# A minibinder against 6,7-dimethyl-8-ribityllumazine synthase

The target is 6,7-dimethyl-8-ribityllumazine synthase from Staphylococcus aureus.

Target sequence: MNFEGKLIGKDLKVAIVVSRFNDFITGRLLEGAKDTLIRHDVNEDNIDVAFVPGAFEIPLVAKKLASSGNYDAIITLGCVIRGATSHYDYVCNEVAKGVSKVNDQTNVPVIFGILTTESIEQAVERAGTKAGNKGAEAAVSAIEMANLLKSIKA

Starting binder: SARLDELRREVRRLAALARRALRRYARTGDPRFRRALVRFVNQLFDAKDDLYDLVQAGQPGADEERRRVIRIIARLLRRLQEAERRLRQ

Here is the predicted structure of the unmutated complex.
């Protein structure tokens, strides 16, 4: 038996956690995610958005939403760009671990839609194009994972 | 092509408007100028997407212009980060 998640978002409820830091980038990711969800039949009224200050705060809010019982999937959107210091690696590791822990602790898929790039140019390239928008990619994964988990009954 | 030339002119106009909004925001901290900058940068992103369509259609020069828009956006964002660090003091 092959378990496969269909890309049909009808009746799915999705929450998006998006960081305000680098909002010129994360805003484009949010638009890409919302557009993609709607194009896959997710009702706009079934999409909730939570804004957090920075990527570091994403896992806390994602856990609260995932644990609420209200959502079929959580999408996390953020942008972390390498600077002159080692803060980049620290933030990226903590956010990735935090999102991973929420997946392990809940029955709700939490999708990692956070850009971690070596430059602003790379982040700009990965935002705002349909083929390369990380938020759009995360939305497809959220629909697939939500449906996949529903197909695997306990 | 006429569409590529139109986009080049639009990018030039938007970049100038964005730079002006950024200077005013950096000087004053007035959030109205930051909101204006957001609008102009979003329109630059839209131009980048339109240029991507021209690249996919094989239009000569479109990829060079698309990459130039990416550099314009990136420079604006670097300057904004610098301005916001100073304004938080």
């Amino acid at each position: 038996m092959n378990f496969e998640g269909k890309l049909i978002g009808k009746d799915l409820k999705v929450a998006i956690v998006v960081s305000r830091f680098n909002d010129f980038i994360t805003g484009r990711l949010l638009e890409g995610a919302k557009d993609t969800l709607i194009r896959h039949d997710v009702n706009e009224d079934n999409i909730d958005v939570a804004f957090v200050p920075g990527a570091f705060e994403i896992p806390l809010v994602a856990k609260k939403l995932a644990s609420s019982g209200n959502y079929d999937a959580i999408i996390t959107l953020g942008c972390v760009i390498r600077g002159a210091t080692s803060h980049y690696d620290y933030v990226c590791n903590e956010v990735a671990k935090g999102v991973s822990k929420v997946n392990d602790q809940t029955n709700v898929p939490v999708i990692f839609g956070i850009l971690t790039t070596e430059s602003i140019e790379q982040a700009v390239e990965r935002a705002g194009t349909k083929a390369g928008n990380k938020g759009a990619e995360a939305a497809v994964s959220a629909i697939e994972m939500a449906n996949l988990l529903k197909s695997i009954k306990a | 092509s006429a569409r590529l030339d139109e986009l080049r002119r639009e990018v030039r106009r938007l970049a100038a408007l964005a730079r002006r909004a950024l200077r005013r925001y950096a000087r004053t901290g007035d959030p109205r100028f930051r909101r204006a900058l957001v609008r102009f940068v979003n329109q630059l992103f839209d131009a980048k997407d339109d240029l991507y369509d021209l690249v996919q259609a094989g239009q000569p020069g479109a990829d060079e212009e698309r990459r130039r828009v990416i550099r314009i956006i990136a420079r604006l964002l670097r300057r904004l980060q610098e301005a916001e660090r100073r304004l938080r003091q």

None of these binders has been made or assayed, so every structure and every effect on binding is a prediction.

## Around target V124 and the neighbouring loop

Round 1 introduces K48L+I73L+A74N+R78K into the binder, and the modelled interface deteriorates sharply. Beforehand, K48 and I73 rest on target V124, while A74 and R78 meet target I120 and E121, R78 through a salt bridge to the latter. The mutant cannot be placed reliably, so no single mutation can be blamed.

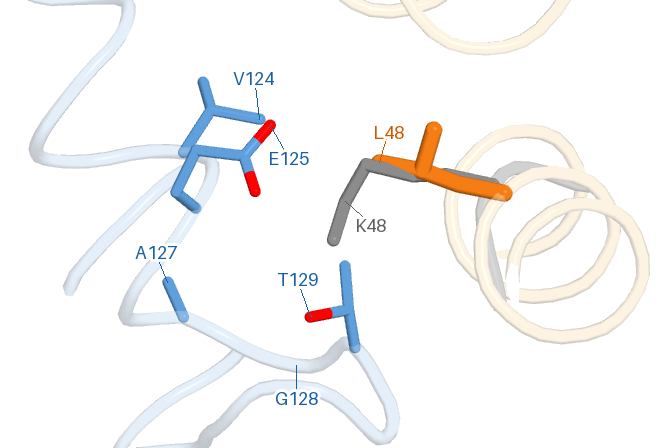
K48L near target V124 and T129, with the old side chain gray, the new one orange and target residues blue. Dashes in these pictures mark polar contacts in a single prediction; some don't hold up in repeat predictions, and the text doesn't count them.

With K48L+Y52D in round 2, the modelled interface improves slightly. Position 48, on helix 2, shifts from target V124 to T129 in the loop, and D52 only grazes the loop where tyrosine lay against target A131. Leucine may suit threonine's methyl group, though its effect is not isolated. Both mutations enter the best design so far.

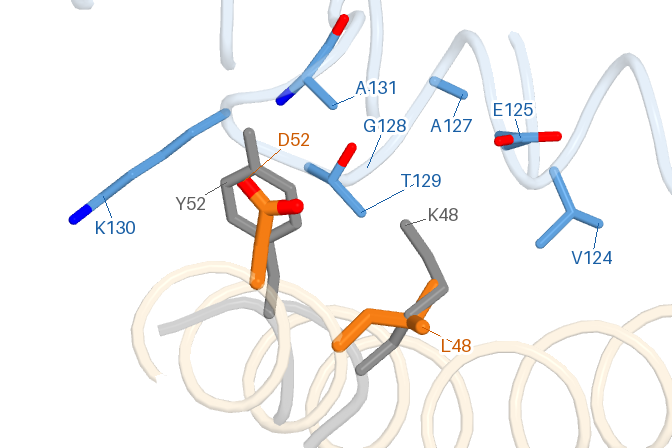
K48L+Y52D beside target V124, T129 and A131.

## Target R28 and the helix bearing E125

Round 3, F45Y+D49Q+R78L, leaves the modelled interface about level and is not kept. Y45 adds contacts, including a hydrogen bond to the target V124 backbone, and position 49 switches its hydrogen bond from the backbone of target K130 to that of G128. Lost salt bridges, including R78's to target E121, may cancel the gains.

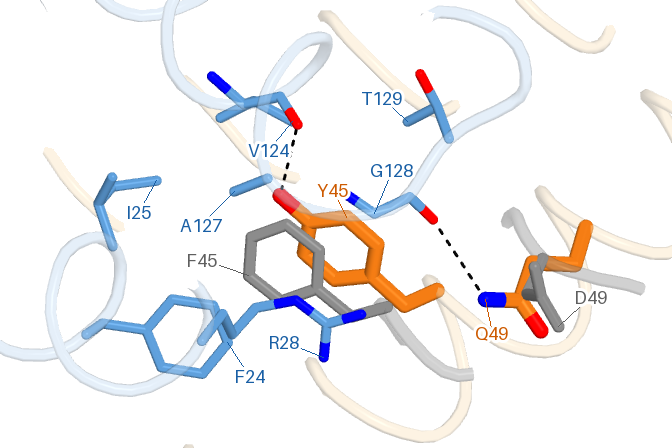
F45Y+D49Q among target F24, R28, V124 and G128.

D49E+L80K, in round 4, makes little difference and is set aside. The longer E49 leaves target K130 to pair with target R28, while K80 stays on target F24 and adds a salt bridge to D23. Packing lost at binder V38, L48 and I70 may offset these charge pairs.

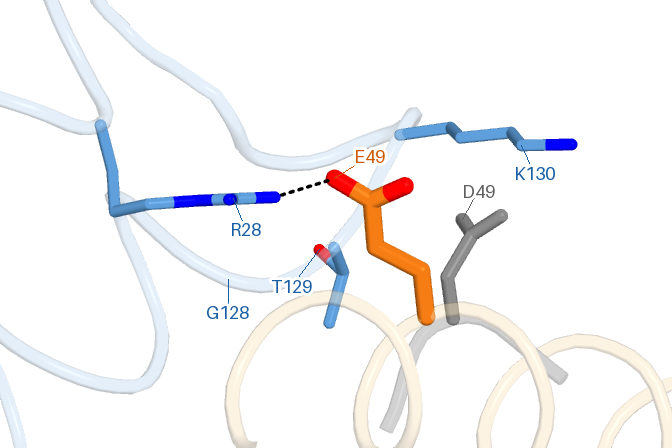
D49E with target R28 and K130.

Round 5 brings F45E+D52E+R66L+R78W, and the modelled interface deteriorates severely. No dependable arrangement emerges to explain this. Plausibly, a charge is costly where F45 covered target R28, V124 and G128, as is removing the arginines that paired with target E125 and E121.

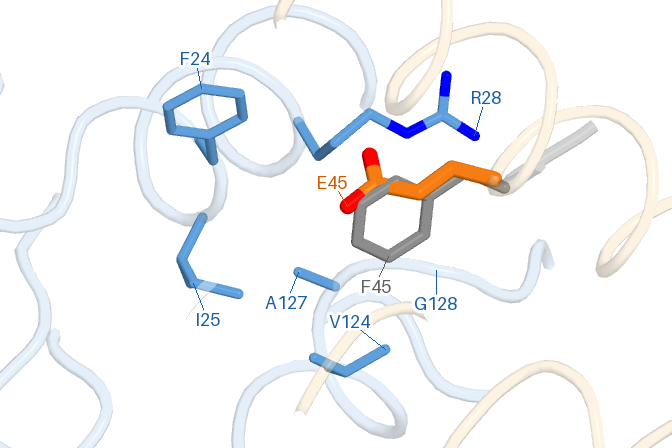
F45E facing target R28, V124 and G128.

Under L37V+N42Q+R66Y+I70V in round 6, the modelled interface deteriorates. Both valines keep their predecessors' partners, and Q42 gains a hydrogen bond to target R28, but Y66 cannot replace the salt bridge to target E125. That loss, or looser packing by the smaller valines, could be responsible.

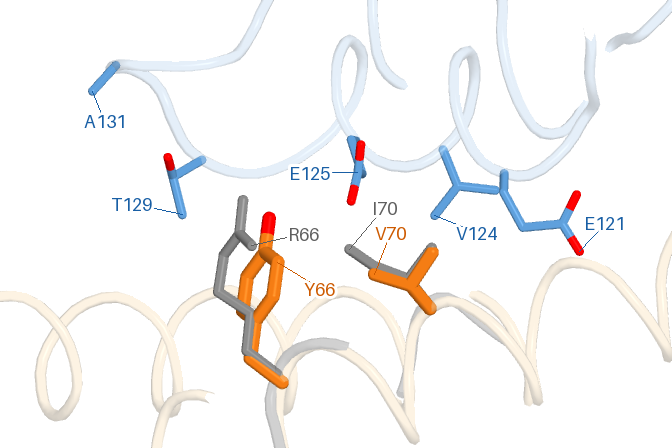
R66Y+I70V near target E121, V124 and E125.

## The nonpolar surface from target F24 to V124

Round 7 tries D52I+I73W+A74M, and the modelled interface deteriorates greatly. I73 had sat against target V124, and A74 against target I120 and E121. Larger side chains may not fit there, although the mutant yields no trustworthy structure to show it.

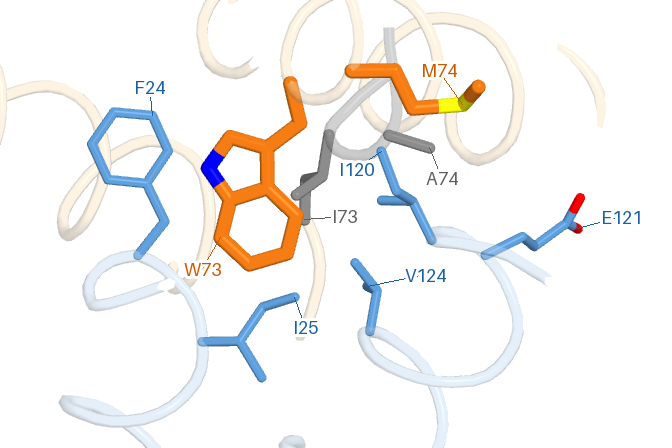
I73W+A74M opposite target I120, E121 and V124.

In round 8, V38K+A47V+D52Y improves the modelled interface. K38 keeps valine's contact with target F24 and adds a salt bridge to D23, a natural match for a hydrocarbon stem with a charged tip. Y52 lies on target K130 and A131, while V47 has no lasting target contact. The credit cannot be divided, and all three join the best design so far.

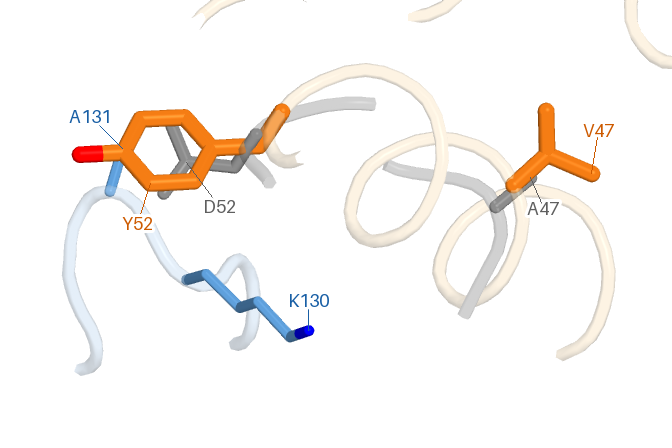
A47V+D52Y, shown with target K130 and A131.

With L37W+I73W in round 9, the modelled interface deteriorates steeply. W73 reaches beyond target V124 to F24 and R28, but W37 nearly loses target F24, and binder K38 loses both its partners. The bulky rings may crowd out useful contacts.

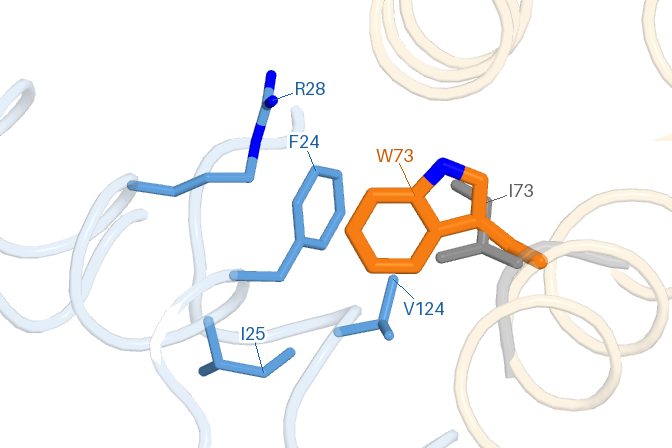
I73W among target F24, R28 and V124.

## The charged edges at target D23 and K130

Round 10, K38G+D49M+R66A, leaves the modelled interface much as it was and is not adopted. Salt bridges to target D23 and E125 disappear, and M49 touches target K130 without aspartate's hydrogen bond. These polar links seem dispensable here, perhaps helped by binder R34 settling onto target F24.

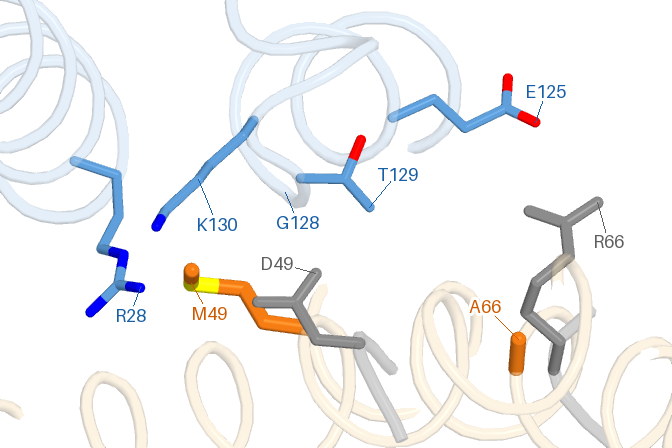
D49M+R66A near target E125, T129 and K130.

K38G+N42G+Y52D+L80K has no clear effect in round 11 and is also dropped. Target D23 loses binder K38 but gains K80, which may compensate. G42 still hydrogen-bonds to target R28, using its backbone, and position 52 moves from target K130 and A131 to T129.

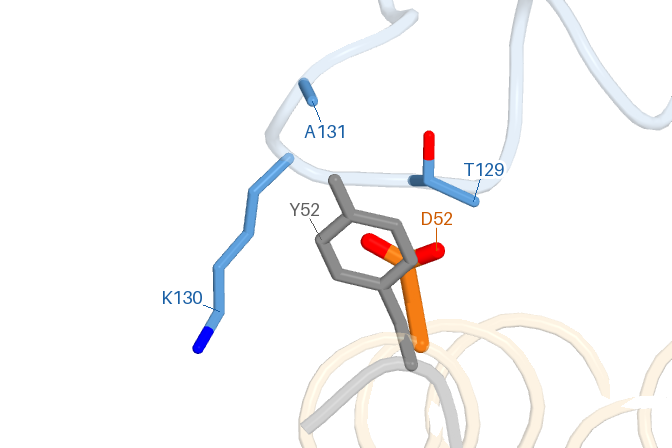
Y52D alongside target T129, K130 and A131.

After R34G+N42Y in round 12, the modelled interface deteriorates. Y42 spreads over target F24, R28 and E31, where asparagine bonded only to R28, but target D23 loses its salt bridges to both R34 and K38. Leaving that acid unpaired may be costly, and glycine may also loosen the helix.

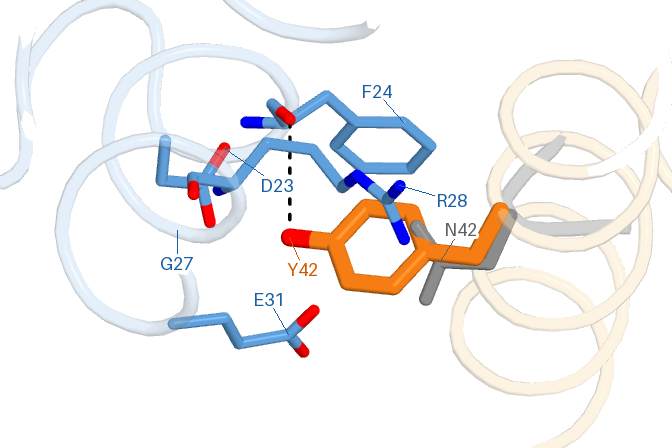
N42Y against target F24, R28 and E31.

## The centre, between target R28 and I120

Round 13 makes F45A+D49Y, and the modelled interface deteriorates. Y49 still contacts target K130, but target V124 loses both position 45 and binder I70. Alanine is probably too small to span target R28 and V124 as the ring did.

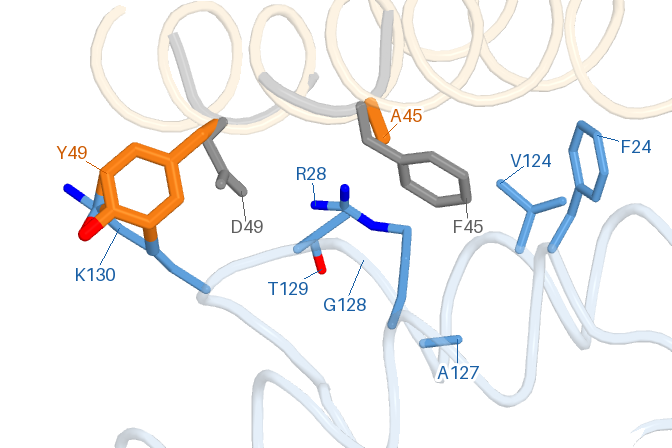
F45A+D49Y with target R28, V124 and K130.

With F45V+D46Q+L77M in round 14, the modelled interface again deteriorates. M77 retains leucine's contacts with target F24, I25 and I120, and position 46 remains marginal. As with alanine, V45 touches only target R28, and binder I70 leaves target V124, strengthening the case for a ring at 45.

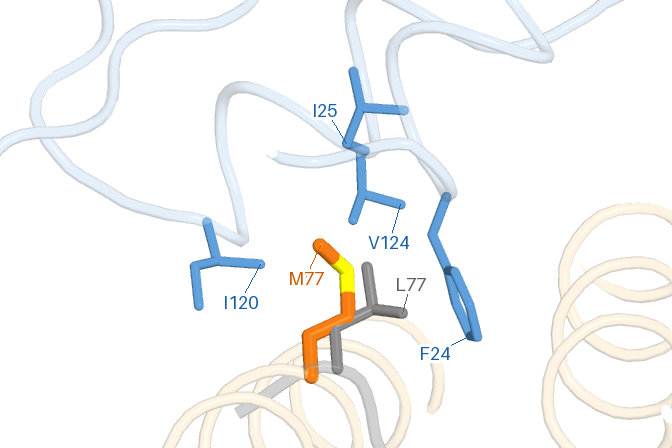
L77M beside target F24, I25 and I120.

## Binder helix 1 and the contacts along helix 2

Round 15, R19S+R23E, hardly alters the modelled interface and is not retained. Both binder positions lie on helix 1 and make no persistent target contact before or after, which probably explains the tolerance.

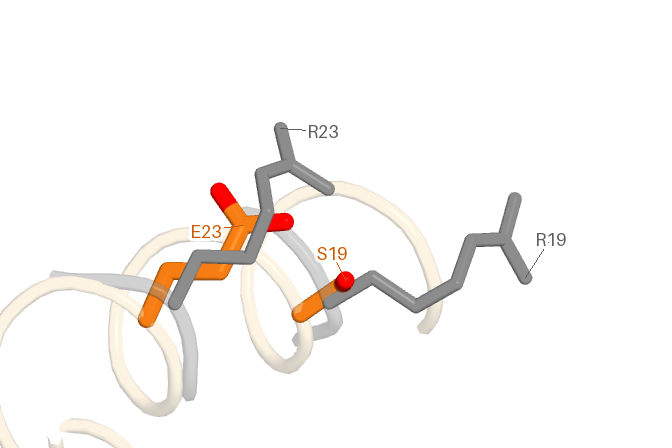
R19S+R23E, with no target residue near enough to draw.

In round 16, with V41L+Y52F, the modelled interface probably deteriorates. L41 still meets target F24, and F52 keeps tyrosine's loop contacts. However, binder L37 leaves target F24 and K38 loses its bridge to target D23, so the larger leucine may displace its neighbours.

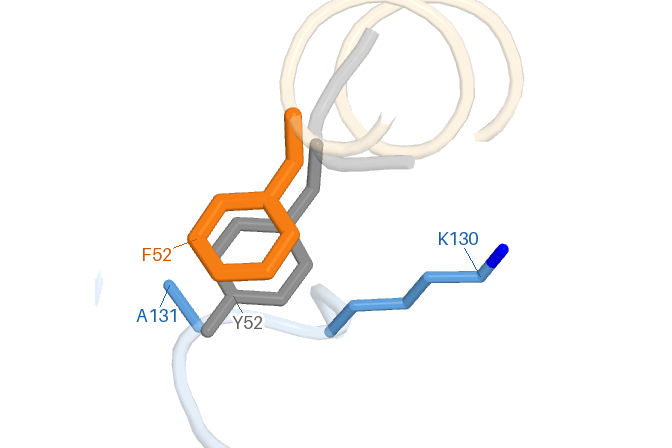
Y52F next to target K130 and A131.

## The target's G128–A131 segment

D49E+Y52D+L80K+E82R, in round 17, improves the modelled interface slightly. E49 trades the loop for a salt bridge to target R28, while D52 takes over its contacts with target T129 and the K130 backbone. K80 stays on target F24, and position 82 remains without a steady partner. The two acids may complement each other, since rounds containing only one of these mutations were neutral, but nothing isolates the pair. All four mutations pass into the best design so far.

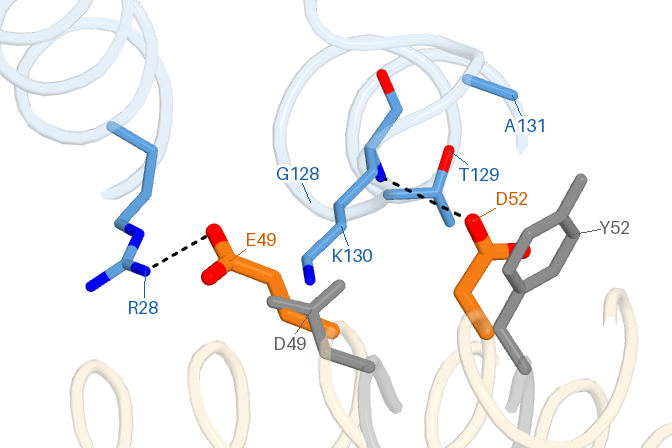
D49E+Y52D near target R28, T129 and K130.

Round 18 applies L48K+D52Y, and the modelled interface deteriorates. Position 48 retreats from target G128 and T129 to V124, Y52 gives up the backbone hydrogen bond, and binder E49 loses target R28. This mirrors round 2. Since tyrosine accompanied L48 in the gain of round 8, lysine or the changed surroundings may matter more than tyrosine itself.

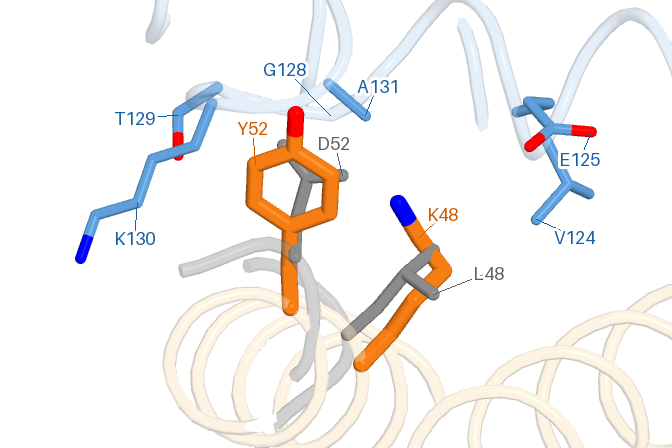
L48K+D52Y beside target V124, T129 and A131.

Round 19, L48T+D52L+R66M+K80Y, leaves the modelled interface essentially unchanged and is not kept. T48 holds target T129 and Y80 holds target F24, but L52 loses the backbone hydrogen bond and M66 exchanges the target E125 salt bridge for contact with K130. Extra packing by binder F45 and I70 on target T129 may make up the difference.

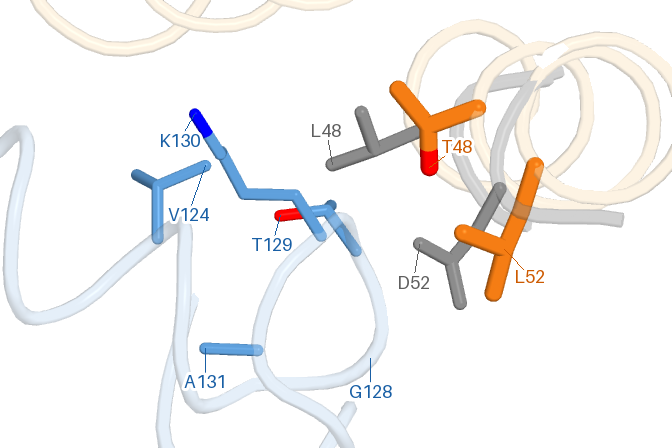
L48T+D52L along target G128, T129 and K130.

## The whole interface

The best design overall comes from round 17. It carries V38K+A47V+K48L+D49E+Y52D+L80K+E82R, and its confidently modelled interface is greatly improved over the start.

Final binder: SARLDELRREVRRLAALARRALRRYARTGDPRFRRALKRFVNQLFDVLEDLDDLVQAGQPGADEERRRVIRIIARLLRRKQRAERRLRQ

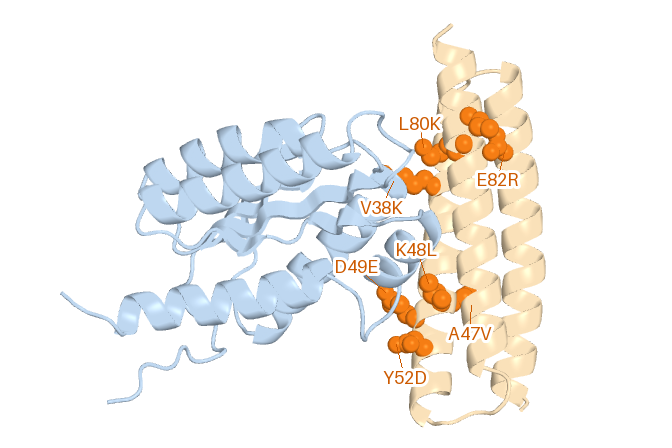
The final complex, with the target pale blue, the binder pale orange and side chains that differ from the start as orange spheres.

The predictions favor a closely fitted nonpolar centre. Binder L37, V41 and L77 surround target F24, while I70, I73 and A74 cover the target helix around I120 and V124. Position 45 appears to need an aromatic ring spanning target R28 and V124, with phenylalanine retained and tyrosine tolerated.

Around this centre they favor complementary charges: binder R34 and K38 opposite target D23, D46 and E49 opposite target R28, D53 by target K130, and R78 and R66 by target E121 and E125. Several of these pairs seem expendable. At the target loop, binder L48 with D52 is preferred to K48 with Y52, though other combinations are tolerated.

The predictions, all from combined mutations, argue against tryptophan at 73, a small or charged residue at 45, and leaving target D23 without a positive partner. More tentatively, they discourage added bulk at 37, 41 and 74.